# A Minibinder Against Streptococcal Ribosomal Protein L9

The starting design is a 93-residue minibinder that lays its second helix along *Streptococcus* ribosomal protein L9, while its first helix adds charged contacts.

Target sequence: MIKKNLAKEATNQAIGELKGKQKSEEKHAAELLAEARRVKEQLEKEENRLQFTEKVGPDGRTFGSITAKKIAEGLQKQFGIKIDKRHIELEHPIRAIGLIEVPVKLHKEVNAQIKINIKNSAE

Starting design: SLNYSPEERRRILRRLRRRLRRLERELQRHKRVFLRQRAELKRQMRENAPPDDEALRDEYTTQIMDLLDAFAEIEDRYYKQIGDVMERIIEVQ

Here is the predicted structure of the unmutated complex.
Amino acid sequence: MIKKNLAKEATNQAIGELKGKQKSEEKHAAELLAEARRVKEQLEKEENRLQFTEKVGPDGRTFGSITAKKIAEGLQKQFGIKIDKRHIELEHPIRAIGLIEVPVKLHKEVNAQIKINIKNSAE
Amino acid sequence: SLNYSPEERRRILRRLRRRLRRLERELQRHKRVFLRQRAELKRQMRENAPPDDEALRDEYTTQIMDLLDAFAEIEDRYYKQIGDVMERIIEVQ
């Protein structure tokens, strides 16, 4: 009976398949990192400053708020930039006029700033 | 131009200012509830989701963002009412 030779050949095949899978995963990880860096470069261009217009009440606060959802939708609509809203780091809705930058985590090694301008609709 | 006597004006302003304070207190209560609920979800995420389990952390992040969206809608409604009351106060003064 030659079971031992067949088991040895099966073990060698399994080792080879594992090494191939490992190399493919490393290439995929590098591609994700490179894509995150490309998106960061796009987000941080001044010409890709996200624009909102809001009506302001008597106390200076805007009637409508800017949420992470609105930011992600705005980036897609205004610049064709797709961002996962869950990774936009916004602890409170934005309710003030002005220039602001909001952090976003694009990858564990890549963070970016989303540039935003919120204008008073009466200006 | 307004046709109120001084006494009528004082009474109207007291009522409007009382309503304004009530609206602000109600909004603050909603904010405290939101902050407590968000803090609890963040605590659960810290305890249950290791940093490398992105799917589980994304699930918690989705729940946190749903809370924020719901609170933002409530806040928008309160600020509209607050703004209307403030404009009325300005008119009467």

All structures and binding outcomes here are computed predictions, and none comes from an experiment. Each step mutates the template, meaning the best design so far, and is compared with it. Residues belong to the binder unless marked as the target's.

## Step 1

Problem: Glu75, in helix 2, rests against target Arg95 and forms a salt bridge with it. If we introduce E75D, does predicted binding go down?

Solution: Yes, it drops. Asp75 keeps the bridge but loses the packing, although Phe71 now meets target Pro93. Glutamate's extra methylene probably helps it lie along the arginine.

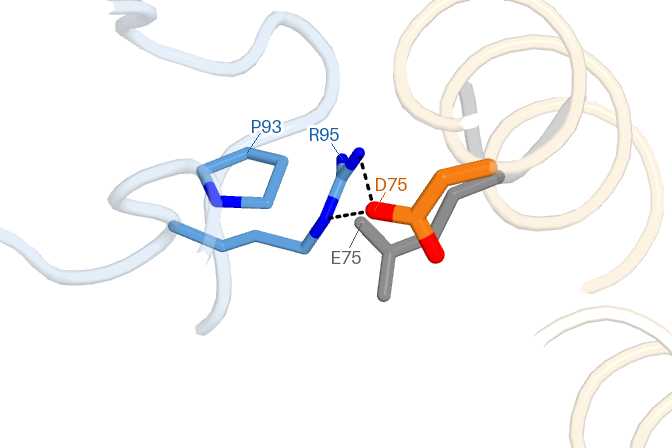
E75D near target Pro93 and Arg95, with the old side chain gray, the new one orange and target residues blue. Throughout, dashed lines are the polar contacts of just the one model drawn; some don't hold up in repeat predictions, and the text doesn't count them.

## Step 2

Problem: Leu35, in helix 1, has no lasting contact. In helix 2, Ala72 touches target Pro93, while Asp58 pairs with target Arg86, hydrogen-bonds to target His87 and lies near the like-charged target Asp84. Do L35M, D58L and A72P reduce the predicted hold?

Solution: Yes, the modelled hold is reduced. Leu58 only grazes target Arg86, and Pro72 touches target Thr67 and Pro93. Thr61 and Leu68 lose their packing, while Asp69 pairs with target Lys85. The lost charge pair or a proline distorting the helix could be responsible.

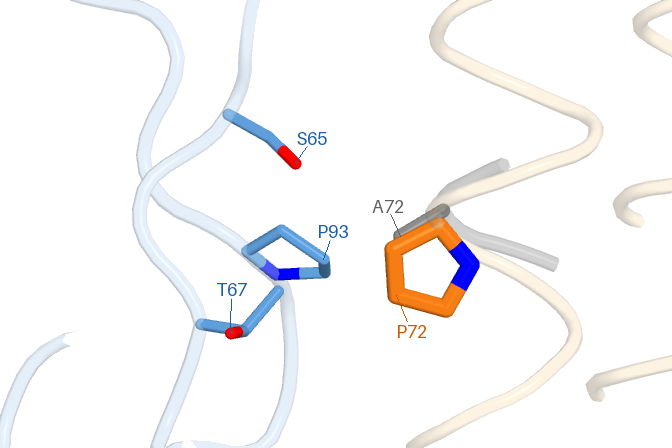
A72P with target Ser65, Thr67 and Pro93.

## Step 3

Problem: In helix 2, Met65 lies against target Lys85 and Arg86. Tyr79 contacts target Arg61 and Arg95, hydrogen-bonding to the former. What would you expect M65R with Y79N to do to binding?

Solution: They are predicted to weaken it greatly. The variant cannot be placed reliably, so its contacts are unknown. Arg65 may repel the basic target residues, and Asn79 lacks the ring, but their effects cannot be separated here.

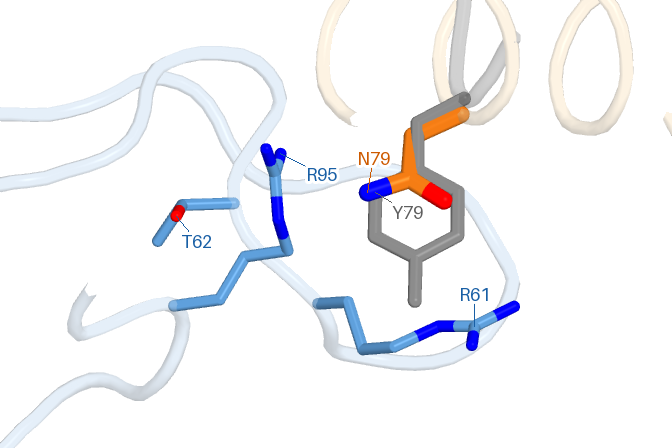
Y79N, overlaid on the earlier design's pose, with target Arg61, Thr62 and Arg95.

## Step 4

Problem: Thr62, in helix 2, just brushes target Arg86. Is predicted binding worse or better with T62D?

Solution: Neither; it is about unchanged, and the template stays. Asp62 gains packing and a salt bridge with target Arg86. The cost of pulling water away from the charges may offset their attraction.

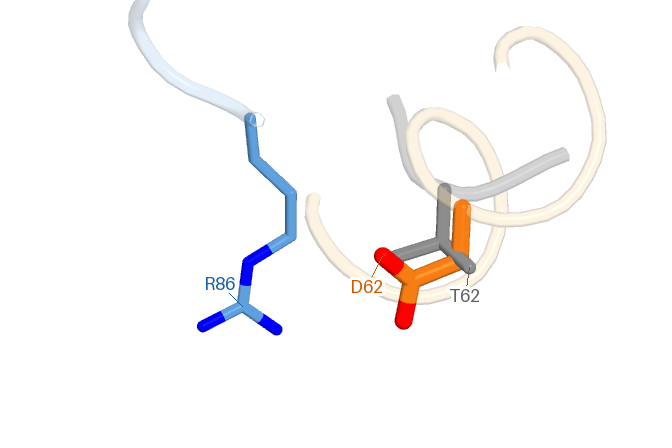
T62D beside target Arg86.

## Step 5

Problem: In helix 1, Phe34 has no regular target partner, while Arg38 engages target Glu91 through a salt bridge and a hydrogen bond to its backbone. Is the F34L, R38Y variant predicted to be a poorer binder than the template?

Solution: Yes, it is computed to be poorer. Neither new residue engages the target. Lys42 loses target Glu91 and Leu68 loses target Pro93, though Asp69 pairs with target Lys85. The lost bridges are a plausible cause, but F34L may contribute.

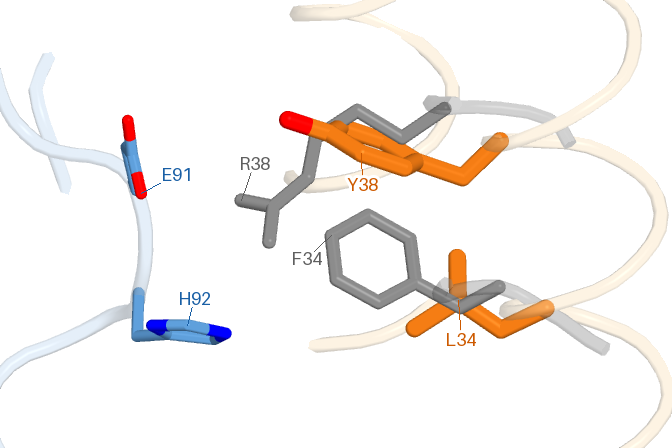
R38Y and F34L with target Glu91 and His92.

## Step 6

Problem: Leu68, in helix 2, leans on target Pro93. How does L68D alter the modelled interaction?

Solution: The modelled interaction is diminished. Asp68 makes no lasting contact. Aspartate holds its charge close to the backbone and suits helices poorly, which may explain the cost.

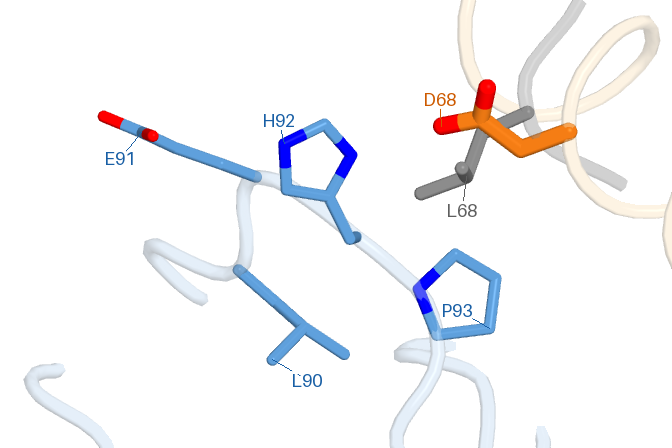
L68D with target Leu90, Glu91, His92 and Pro93.

## Step 7

Problem: Asp76, in helix 2, sits against target Gly64, hydrogen-bonds to the backbone and side chain of target Ser65, and pairs with target Arg95. If we introduce D76W, does predicted binding go down?

Solution: Yes, it drops sharply, and no dependable binding arrangement emerges. A bulky, neutral indole probably cannot fit this loop or replace the carboxylate's polar network.

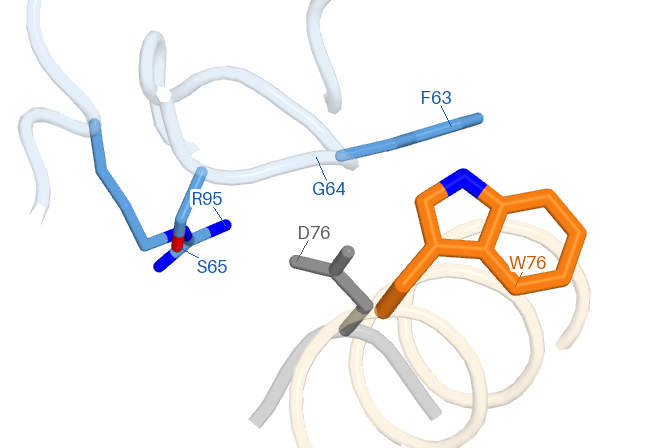
D76W with target Phe63, Gly64, Ser65 and Arg95.

## Step 8

Problem: Toward opposite ends of helix 2, Thr61 touches target Arg86 and Met86 touches target Pro58. Do T61I and M86Q reduce the predicted hold?

Solution: No, the predicted hold becomes firmer, and both mutations enter the template. Each position keeps its partner, and Ile90 now reaches target Pro58. Isoleucine may suit the arginine's hydrocarbon stem, and glutamine the polar loop, but neither is tested alone.

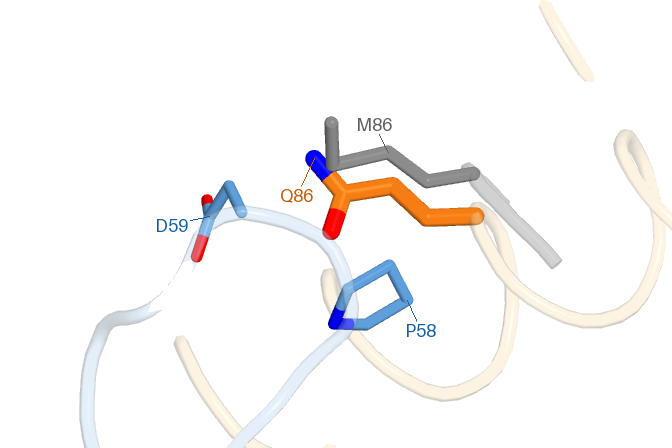
M86Q beside target Pro58 and Asp59.

## Step 9

Problem: Tyr79 still hydrogen-bonds to target Arg61 and lies against both it and target Arg95. What would you expect Y79N alone to do to binding?

Solution: It is predicted to weaken it. Asn79 merely skims target Arg61, Thr62, Phe63 and Arg95. The small amide apparently lacks the reach and flat surface that tyrosine offers the arginines.

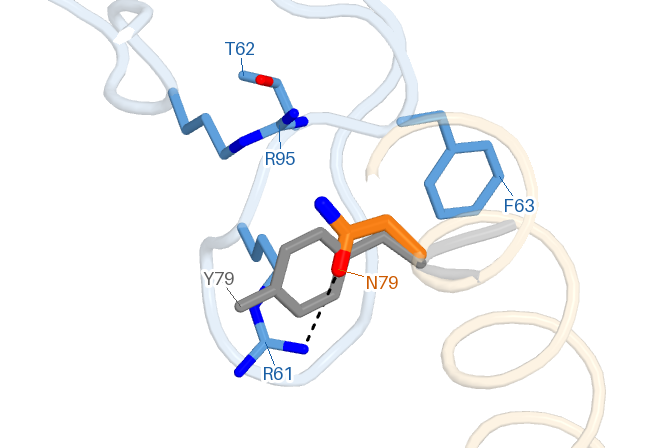
Y79N with target Arg61, Thr62, Phe63 and Arg95.

## Step 10

Problem: Leu68 rests on target Pro93. Is predicted binding worse or better with L68E?

Solution: Neither; it is about the same, so Leu68 stays. Glu68 has no stable partner, and Arg38 and Lys42 let go of target Glu91. Glutamate favors helices more than aspartate does, which may explain the contrast with step 6.

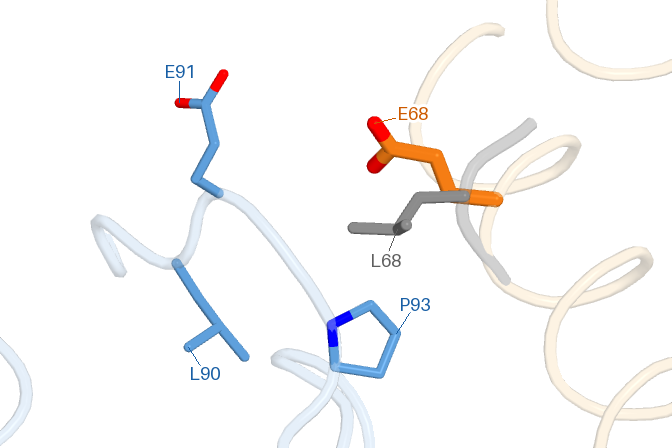
L68E with target Leu90, Glu91 and Pro93.

## Step 11

Problem: Lys42, in helix 1, pairs with target Glu91. In helix 2, Thr62 grazes target Arg86 and Asp84 has no lasting contact. Is the K42R, T62D, D84L variant predicted to be a poorer binder than the template?

Solution: No, it is a better predicted binder and becomes the template. Arg42 keeps the bridge, Asp62 packs and pairs with target Arg86, and Leu84 remains unengaged. T62D alone changed little in an earlier template, so the gain cannot simply be assigned to its new bridge.

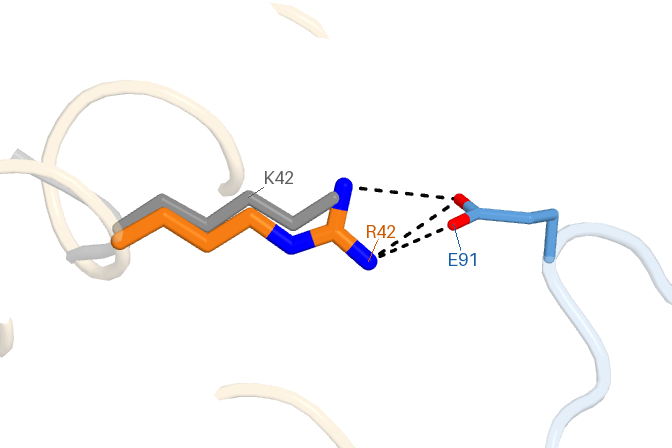
K42R beside target Glu91.

## Step 12

Problem: Glu75 lies along target Arg95 in a salt bridge. How does E75K alter the modelled interaction?

Solution: The modelled interaction is greatly diminished. Lys75 only brushes target Pro93, and Arg38 and Arg42 lose target Glu91. New bridges from Asp69, Glu73 and Asp76 to target Lys85, Lys69 and Lys70, respectively, do not compensate. Repulsion from target Arg95 probably shifts the binder.

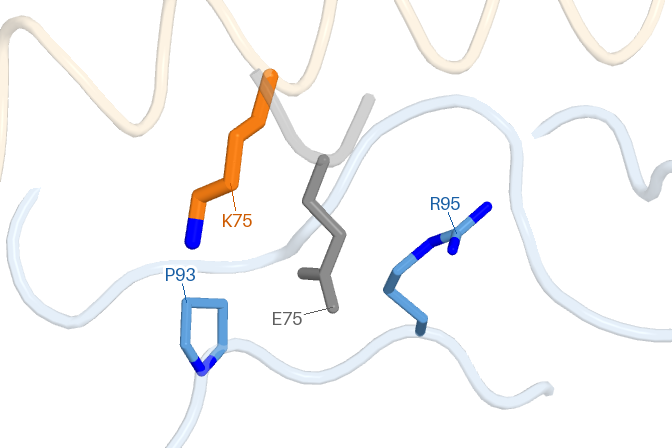
E75K with target Pro93 and Arg95.

## Step 13

Problem: Arg38 engages target Glu91, and Tyr79 contacts target Arg61 and Arg95. Gln86 touches target Pro58 and Asp59, hydrogen-bonding to the latter. If we introduce R38K, Y79D and Q86M, does predicted binding go down?

Solution: Yes, it drops steeply, leaving the binder's placement too uncertain to read contacts. Losing the tyrosine is a likely contributor, given step 9, but the other mutations may add to it.

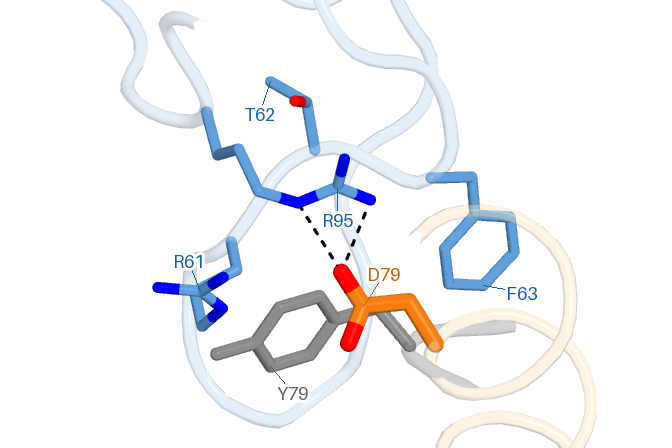
Y79D with target Arg61, Thr62, Phe63 and Arg95.

## Step 14

Problem: Arg38 pairs with target Glu91, and Glu75 with target Arg95. Do R38I and E75D reduce the predicted hold?

Solution: Yes, the modelled hold is reduced. Asp75 keeps its bridge without the packing, and Phe71 meets target Pro93, as in step 1. Ile38 has no partner, Arg42 loses target Glu91, and Asp62 and Met65 stop packing against target Arg86. Both mutations may contribute.

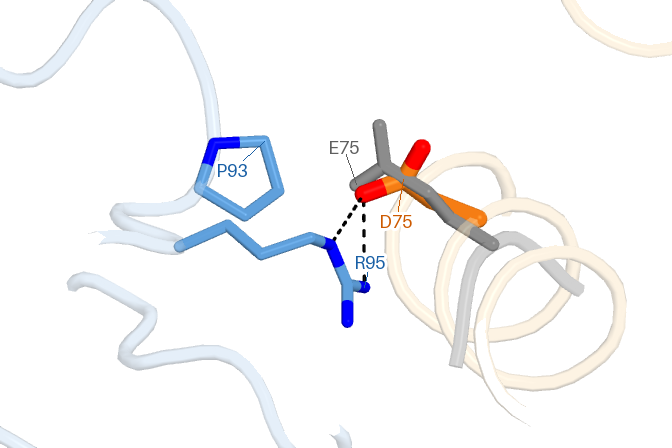
E75D with target Pro93 and Arg95.

## Step 15

Problem: Ala70, in helix 2, makes no consistent target contact. What would you expect A70K to do to binding?

Solution: Next to nothing is predicted to change, and the template stays. Lys70 is also unengaged, so its charge presumably remains in solvent.

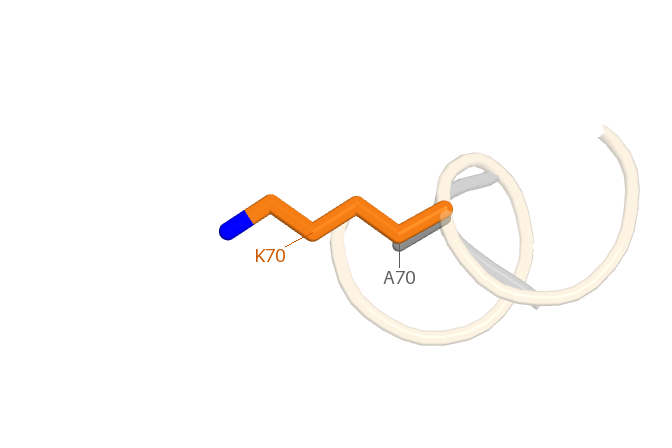
A70K, with no target residue near enough to draw.

## Step 16

Problem: Tyr79 contacts target Arg61 and Arg95, while Gln86 contacts target Pro58 and Asp59. Is predicted binding worse or better with Y79N and Q86R?

Solution: Far worse. Asn79 makes only glancing contacts. Arg86 touches target Pro58 and pairs with target Asp59, but Ile90 loses target Pro58. The drop exceeds that in step 9, suggesting an added cost from Q86R, though the templates differ.

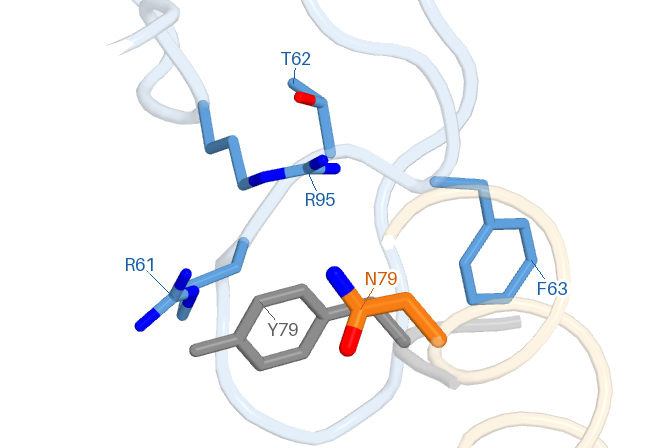
Y79N with target Arg61, Thr62, Phe63 and Arg95.

## Step 17

Problem: Glu75 pairs with target Arg95, and Gln86 hydrogen-bonds to target Asp59 beside target Pro58. Is the E75R, Q86M variant predicted to be a poorer binder than the template?

Solution: Yes, it is computed to be far poorer. Arg75 moves to target Pro93, Met86 keeps the packing without the hydrogen bond, and helix 1 releases target Glu91. Asp69, Asp76 and Glu87 gain bridges to target lysines. The resemblance to step 12 points toward charge reversal, although Q86M is not isolated.

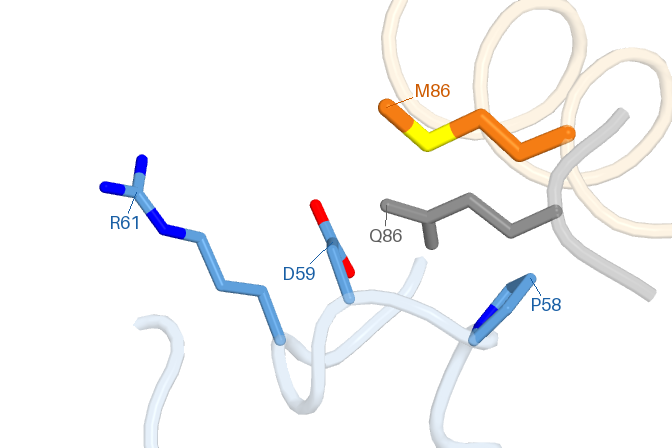
Q86M with target Pro58, Asp59 and Arg61.

## Step 18

Problem: Leu68 still touches target Pro93, in a template that now carries the mutations from step 11. How does L68E alter the modelled interaction?

Solution: The modelled interaction is enhanced, and L68E joins the template. Glu68 has no lasting contact, Arg38 loses its hydrogen bond to the backbone of target Glu91, and Asp62 loses its packing against target Arg86. These contacts do not explain the gain. Comparison with step 10 suggests that the effect depends on the surrounding sequence.

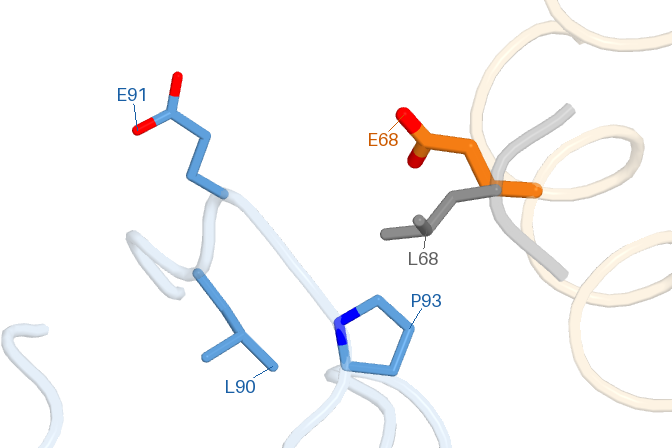
L68E with target Leu90, Glu91 and Pro93.

## Step 19

Problem: Leu2, in the N-terminal loop, has no regular target partner. If we introduce L2E, does predicted binding go down?

Solution: No, it holds roughly steady, and the template stays. Glu2 also finds no partner, probably because it lies too far from the interface.

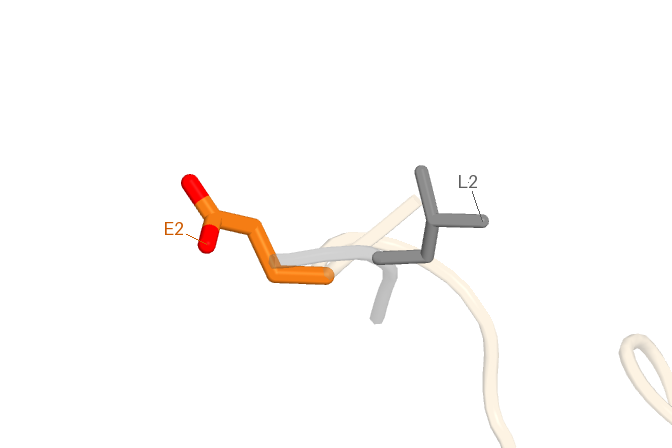
L2E, with no target residue near enough to draw.

## The final design

The best design comes from step 18 and carries K42R, T61I, T62D, L68E, D84L and M86Q. It is predicted to bind far better than the start, and its interface is modelled with confidence.

Final sequence: SLNYSPEERRRILRRLRRRLRRLERELQRHKRVFLRQRAELRRQMRENAPPDDEALRDEYIDQIMDLEDAFAEIEDRYYKQIGLVQERIIEVQ

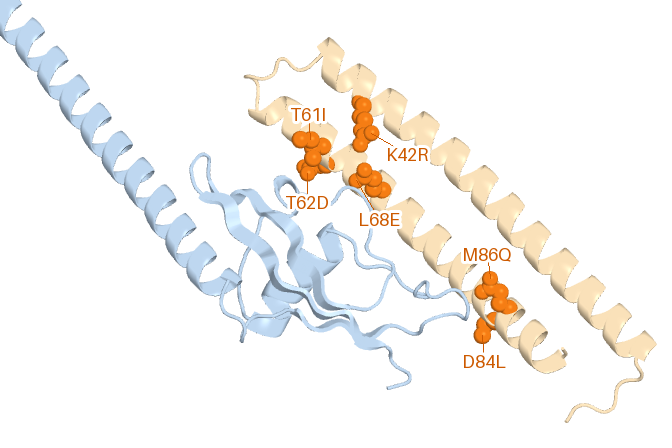
The final complex, with the target pale blue, the binder pale orange and side chains that differ from the start as orange spheres.

## What this target wants

The predictions favor an acidic face on helix 2 against the target's basic surface. At its core, Glu75 reaches target Arg95, Asp76 bonds with target Ser65, Lys70 and Arg95, and Tyr79 lays its ring against target Arg61 and Arg95.

On one flank, acidic Asp58 and Asp62 and nonpolar Ile61 and Met65 surround target Arg86. On the other, Gln86, Glu87 and Ile90 cover target Pro58, with Gln86 hydrogen-bonding to target Asp59. Glutamate at 68 is favored in the final background, despite having no lasting contact.

The predictions argue against a positive charge or a shorter acid at 75, tryptophan at 76, a small polar replacement at 79, and aspartate at 68. They also lean against replacing Arg38 or putting proline in helix 2, though that evidence comes only from combined mutations.